Design review of a minibinder against an actinomycete aldo/keto reductase

Target sequence: MKFGAQRDHDGNGLGYDGRPAAVKTSLAYTLRRLNADHVDVYRLARVDPAVPIEETVGAIAEEAVKGRVRHIGLSEAGAETIRRAHAVHLIADVQLEYSLLWRGIEREILPACRELGVAVTAYGVLSRGLIGGHWS

Starting binder, 73 residues: EEVFYIPRSEVRNDSDAVPRVLRRFRRDHSDLGVESMTLLIRFPKDSDGNEYMIIYLIVESGGRVFVFRYEIR

Co-folded model of the target and the binder:
């Protein structure tokens, strides 16, 4: 389950909220909506630049200790952010658009994930014209 | 699930492994009409505690899902 992306009634993006209170409120709504006691993976959709990642992950980790979250995930996070987050609590995986993984940041992200034992999911491999009919 | 092996000596670093896997996939499965692809990259340890790299290619083709597993050891 991803959290932290804010949208208005019309679906327009309003930014990202990584505050501890937002973590806990969003999780409470998610569990109520699913009629469930826990989620398997709770994933931060994007880093909130106004909130240290340690505070966001710390709030998720508190819910994990309570048994409401089994695994913590990140999305679109760089190597330094992954390292800082993992120092607070085990990060199960990171989801990234493939072009971000390959271009300028791939040299840093994969080594960091190897060192920490963090899985990587890369999406959008084909959307960058990599398959421009050649894979058919 | 088919498993393919790539010797670690053929890969300069972790970042080199991904394009090498994709080139080998394209070469070996050129007949497969790829509609989408997701990579899952893992760094497990074998029974002796030695770390290696797995790259899964999760491929959609013809309304079916195929999984190709590449191990770099």
């Amino acid at each position: 389950m991803k959290f932290g992306a804010q949208r208005d009634h019309d679906g327009n993006g309003l930014g990202y909220d990584g505050r501890p209170a937002a973590v806990k409120t969003s999780l409470a709504y998610t569990l109520r909506r699913l009629n469930a006691d826990h989620v398997d993976v709770y994933r931060l959709a994007r880093v909130d630049p106004a909130v240290p990642i340690e505070e966001t992950v710390g709030a998720i980790a508190e819910e994990a200790v309570k048994g409401r979250v089994r695994h913590i995930g990140l999305s679109e996070a760089g190597a330094e952010t992954i390292r800082r987050a993992h120092a607070v609590h085990l990060i199960a995986d990171v989801q990234l658009e493939y072009s971000l993984l390959w271009r300028g940041i791939e040299r840093e992200i994969l080594p960091a994930c190897r060192e920490l034992g963090v899985a990587v999911t890369a999406y959008g491999v084909l959307s960058r014209g990599l398959i421009g009919g050649h894979w058919s | 699930e088919e498993v393919f092996y790539i010797p670690r000596s053929e890969v300069r670093n972790d970042s080199d492994a991904v394009p090498r896997v994709l080139r080998r996939f394209r070469r070996d499965h050129s007949d497969l009409g790829v509609e989408s692809m997701t990579l899952l990259i893992r760094f497990p340890k074998d029974s002796d505690g030695n770390e290696y790299m797995i790259i899964y290619l999760i491929v959609e083709s013809g309304g079916r899902v195929f999984v190709f597993r590449y191990e770099i050891r």

The site combined a target strand (Ala119 to Tyr123), helical residues including Tyr98, Trp102, Leu110, Arg114 and Val125, and a loop carrying Trp135. In the starting design, the binder's second strand paired with the target strand through backbone hydrogen bonds, from Leu39 to Ala122 and from Ile41 to Val120. Its first helix ran from the target's Arg114 past Trp102 to Trp135, and its loop residues Phe43 and Glu51 also lay against Arg114.

All structures and binding changes here were computed by a model of the interface, and none was measured. Each design was compared with its parent, the best design up to that point.

1. Glu51Tyr left predicted binding about the same. In this binder loop, the glutamate had formed a salt bridge with the target's Arg114. Tyrosine replaced that with a backbone hydrogen bond to the same residue and packed against both Arg114 and Gly117, which suggested that the charge pair was replaceable. The parent was retained.

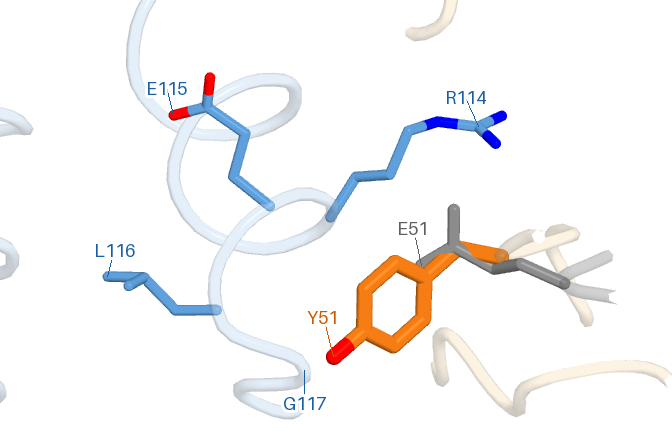
Glu51Tyr beside the target's Arg114 and Gly117, with the old side chain in gray, the new one in orange and target residues in blue. Throughout, dashed lines are the polar contacts of just the one model drawn; only those that persist from model to model count as bonds in the text.

2. Pro19Met with Leu39Tyr gave a far poorer predicted binder. On the helix, methionine touched the target's Trp102 as proline had. On the strand, tyrosine kept the backbone bond to Ala122 but packed on Tyr98 and Ala122 instead of Val125, which the binder's Met37 also lost. The ring may have fitted badly, although the two changes were not separated.

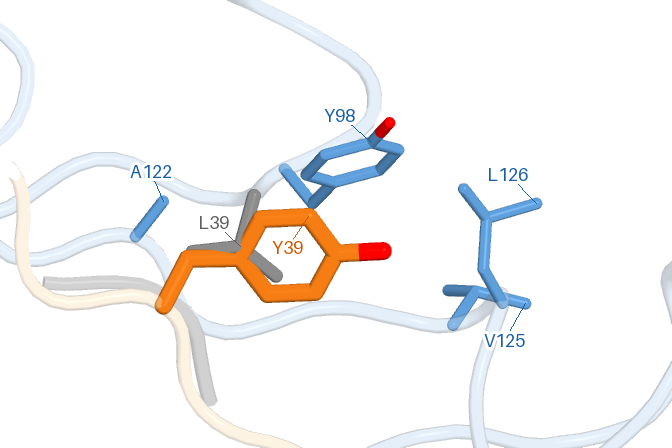
Leu39Tyr with the target's Tyr98, Ala122, Val125 and Leu126.

3. Ile41Thr and Arg42Tyr together also produced a much poorer predicted binder. These strand residues had respectively hydrogen-bonded to the backbone of the target's Val120 and grazed Ala119. The model could not place the new design reliably, so there were no contacts to interpret and neither change could be singled out.

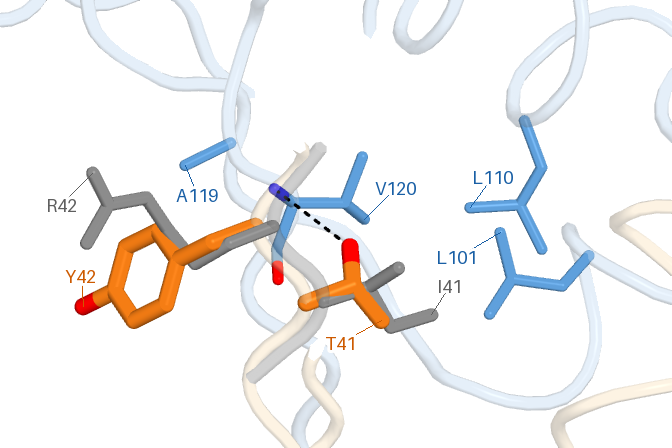
Ile41Thr and Arg42Tyr with the target's Leu101, Leu110, Ala119 and Val120.

4. Combining Phe43Tyr with Met53Tyr made a poorer predicted binder. Tyr43 kept the loop's packing on the target's Cys113 and Arg114, while Tyr53, on the third strand, rested on Arg114 where methionine had only brushed it. The paired strand gained contacts, but the binder's Glu51 stopped packing on Arg114. The added contacts brought no net benefit.

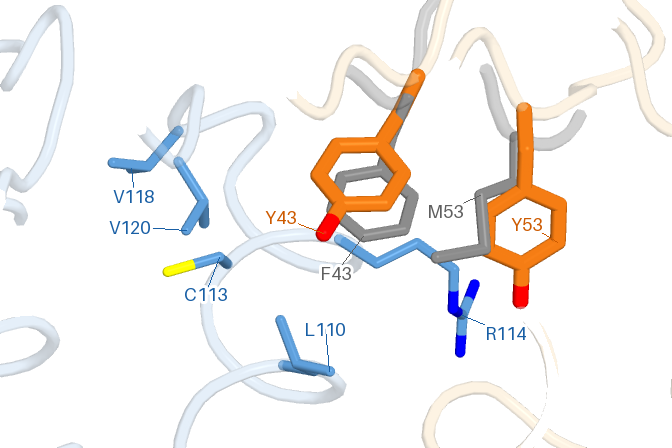
Phe43Tyr and Met53Tyr near the target's Leu110, Cys113 and Arg114.

5. The design carrying Arg8Lys and Leu39Gln was a poorer predicted binder. The loop arginine had been close to the like charge of the target's Arg114, whereas lysine made no lasting contact. Gln39 preserved the backbone bond to Ala122 and packed on Ala122 and Val125. A polar amide among these nonpolar residues was a plausible cost, though it was not tested alone.

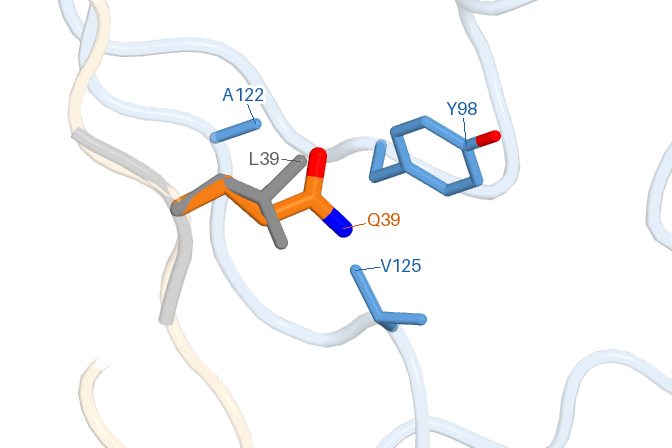
Leu39Gln with the target's Tyr98, Ala122 and Val125.

6. Leu39His alone was enough to give a far poorer predicted binder. Like tyrosine at this position, histidine kept the backbone bond to the target's Ala122 but traded Val125 for Tyr98. A flat, partly polar ring seemed a bad substitute for leucine's branched hydrocarbon, even with the strands still paired.

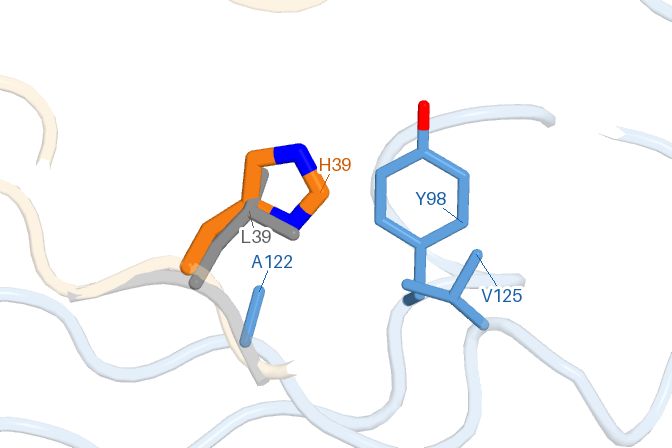
Leu39His with the target's Tyr98, Ala122 and Val125.

7. Phe43Tyr, this time by itself, yielded a poorer predicted binder. Both rings packed on the target's Cys113 and Arg114, so the contacts did not explain the loss. The added hydroxyl was the only chemical difference, and this change could have accounted for the decline in design 4.

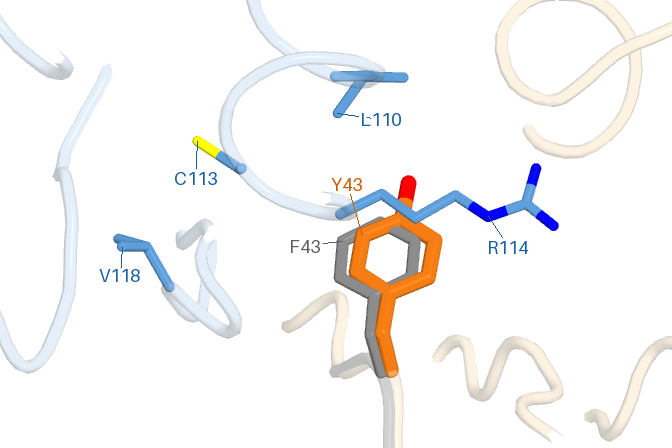
Phe43Tyr with the target's Leu110, Cys113, Arg114 and Val118.

8. Glu51Gln gave a better predicted binder. The salt bridge to the target's Arg114 was replaced by hydrogen bonds to both its side chain and its backbone, and the packing remained. An amide can donate as well as accept hydrogen bonds, which may have suited this spot better than a carboxylate. This design became the parent.

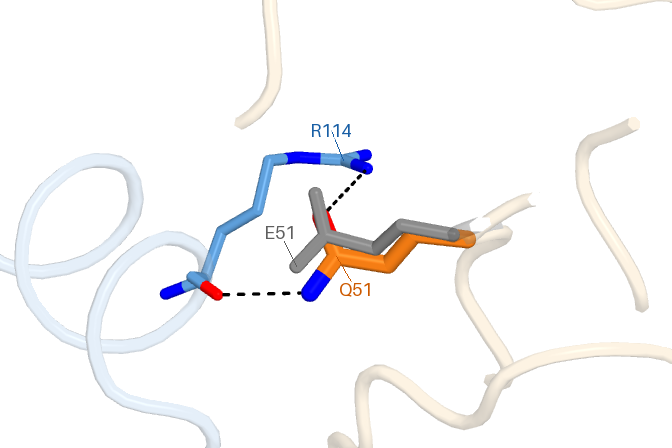
Glu51Gln beside the target's Arg114.

9. Arg26Lys made no appreciable difference to predicted binding. Both side chains packed on the target's Trp135 from the binder helix. Each is long and positively charged, and arginine's guanidinium group apparently added nothing essential. The change was not kept at this stage.

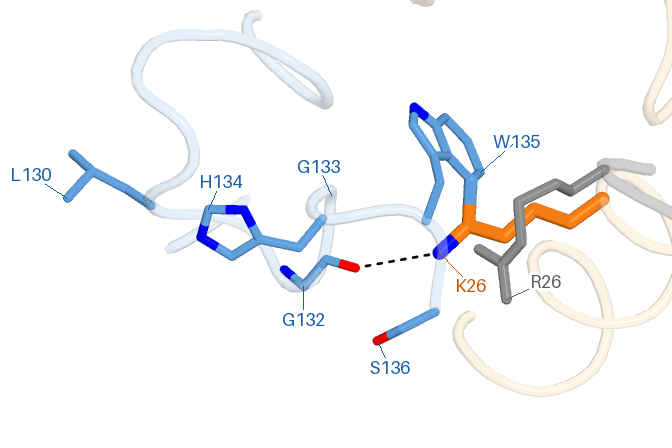
Arg26Lys by the target's Gly133, His134 and Trp135.

10. With Asp14Ser, predicted binding was essentially unchanged. The helix aspartate had packed on the target's Leu110 and Arg114 and formed a salt bridge with the latter, while serine only skimmed these residues and Pro111. The binder's Met37 gained a backbone bond to Val125, and Leu39 reached Tyr98. Either those gains compensated or the salt bridge had been worth little. The parent stayed.

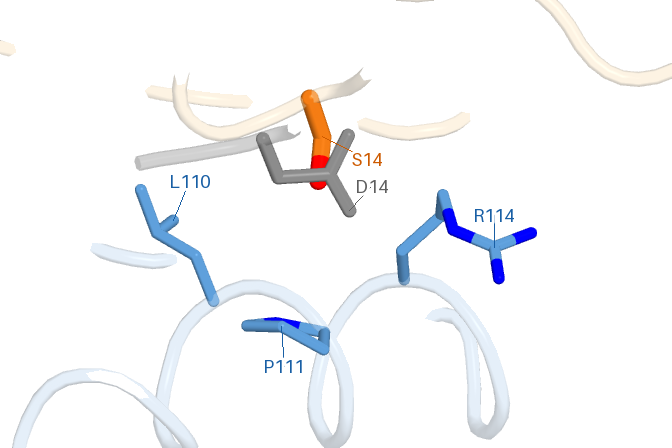
Asp14Ser with the target's Leu110, Pro111 and Arg114.

11. Ile41Arg resulted in a far poorer predicted binder. Arginine retained the strand's backbone bond to the target's Val120 and its packing on Leu110, and added a salt bridge to Glu106. However, the binder's Asp14 stopped packing on Leu110 and Arg114, and Leu39 lost Val125. A long, charged side chain in this nonpolar spot probably disturbed its neighbors more than the salt bridge could repay.

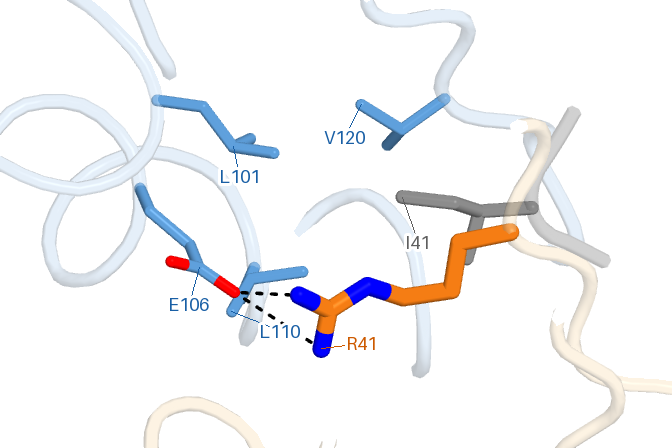
Ile41Arg with the target's Leu101, Glu106, Leu110 and Val120.

12. A much poorer predicted binder came from Phe43Ile. Isoleucine still touched the target's Arg114 but no longer reached Cys113. The binder's Gln51 also lost its packing on Arg114, and Met37 lost Leu126. Hydrophobicity was evidently not sufficient here, and branching close to the backbone may have suited the loop badly.

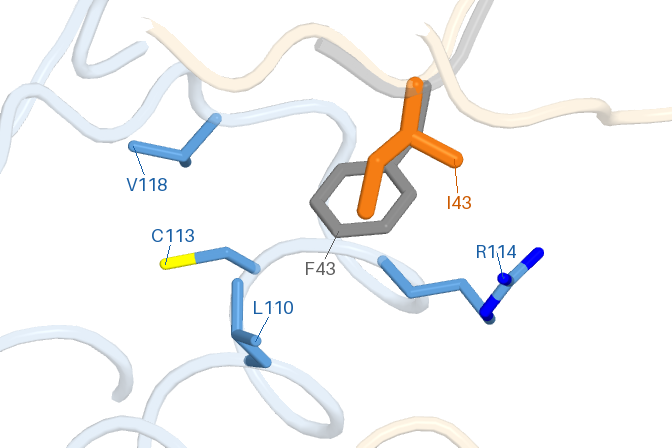
Phe43Ile with the target's Leu110, Cys113, Arg114 and Val118.

13. Arg23Lys with Phe43Asn was about level with the parent as a predicted binder, and was not carried forward. The helix change removed a marginal contact with the target's Trp135. Asn43 touched Arg114 but not Cys113, just as isoleucine had, so losing Cys113 could not by itself explain design 12. The binder's Asp14 gained packing on Pro111, and Leu39 on Tyr98 and Ala122, which may have offset the missing ring.

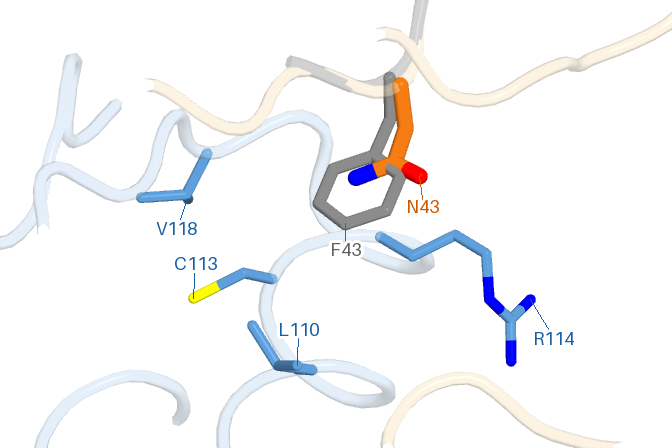
Phe43Asn with the target's Leu110, Cys113, Arg114 and Val118.

14. Leu39Ser made a poorer predicted binder. Serine held the backbone bond to the target's Ala122 but was too short to pack on Val125. Since glutamine had reached Val125 in a design that also declined, the position seemed to need nonpolar character as well as reach, with the two ring-bearing designs faring worst.

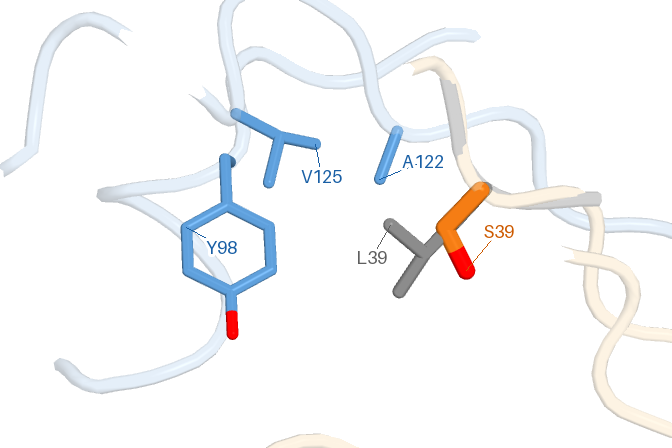
Leu39Ser with the target's Tyr98, Ala122 and Val125.

15. Phe25Tyr had no clear effect on predicted binding and was not kept. This helix position had touched the target's Trp135 in the starting design, but it made no consistent contact in either the parent or the variant. The hydroxyl therefore seemed to have little to gain or disturb.

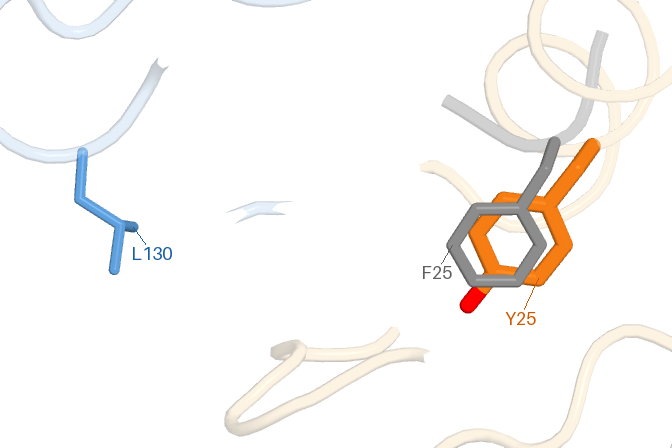
Phe25Tyr near the target's Leu130.

16. Pro19Arg produced a better predicted binder. Arginine kept the contact with the target's Trp102 and added a salt bridge to Glu106, while the binder's Leu39 gained Tyr98. The loss of packing from Met37 to Leu126 and from Gln51 to Arg114 did not cancel the benefit. The charge pair may have helped, as may removing a proline, which cannot donate a helical backbone hydrogen bond. This became the new parent.

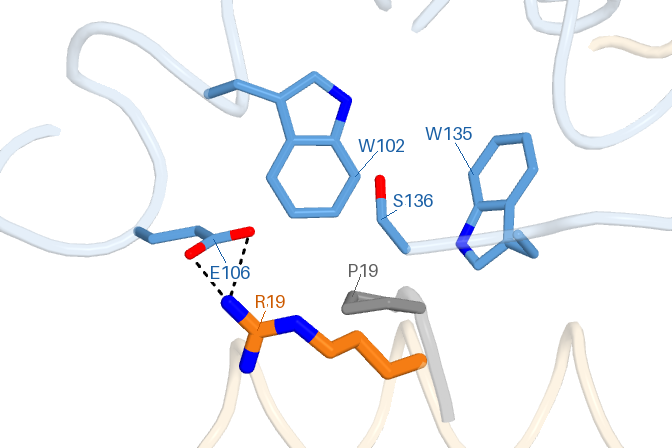
Pro19Arg with the target's Trp102, Glu106 and Trp135.

17. Ser15Leu with Arg26Lys gave a better predicted binder, and both changes were kept. On the helix, serine had touched the target's Glu106, whereas leucine packed against Leu101, Trp102, Arg107 and Leu110, a largely nonpolar surface. Lys26 packed on Gly133 and hydrogen-bonded to its backbone, as arginine had in this parent. Because Arg26Lys had been neutral on an earlier parent, leucine was the likelier source of the gain, though it was never tested alone.

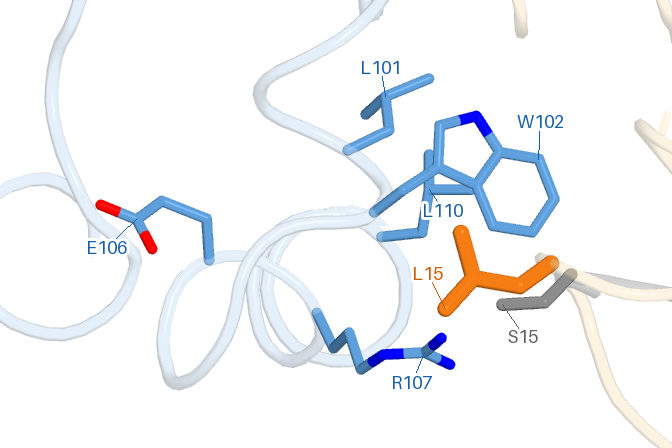
Ser15Leu with the target's Leu101, Trp102, Glu106, Arg107 and Leu110.

Design 17 was the best overall, carrying Ser15Leu, Pro19Arg, Arg26Lys and Glu51Gln. It was a far better predicted binder than the starting design, and its interface was modelled with confidence.

Final sequence: EEVFYIPRSEVRNDLDAVRRVLRRFKRDHSDLGVESMTLLIRFPKDSDGNQYMIIYLIVESGGRVFVFRYEIR

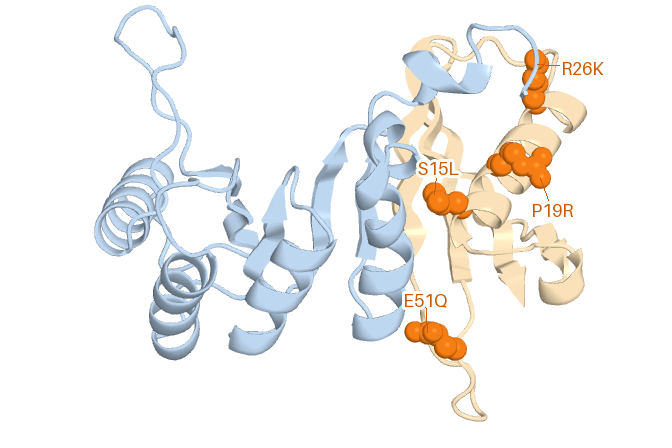
The final complex, with the target in pale blue, the binder in pale orange and the side chains that differ from the start as orange spheres.

The predictions favored a binder strand paired with the target's Val120 and Ala122 and carrying aliphatic side chains, with Leu39 against Tyr98 and Val125 and Ile41 against Leu110. Designs with rings or polar residues at 39, or arginine at 41, were poorer predicted binders even with those backbone bonds intact.

On the binder helix, the predictions favored leucine at 15 to cover the target's Leu101, Trp102 and Leu110, and arginine in place of proline at 19, beside Trp102. Arg19's salt bridge to Glu106 was absent from the final model, so that pairing was not a clear requirement. Binder positions 14, 25 and 26 tolerated the substitutions tried.

Around the target's Arg114, the predictions favored a hydrogen-bonding glutamine at binder position 51 over glutamate. Phenylalanine remained the best-supported choice at 43, where asparagine was tolerated alongside another change, and tyrosine and isoleucine were the residues to avoid.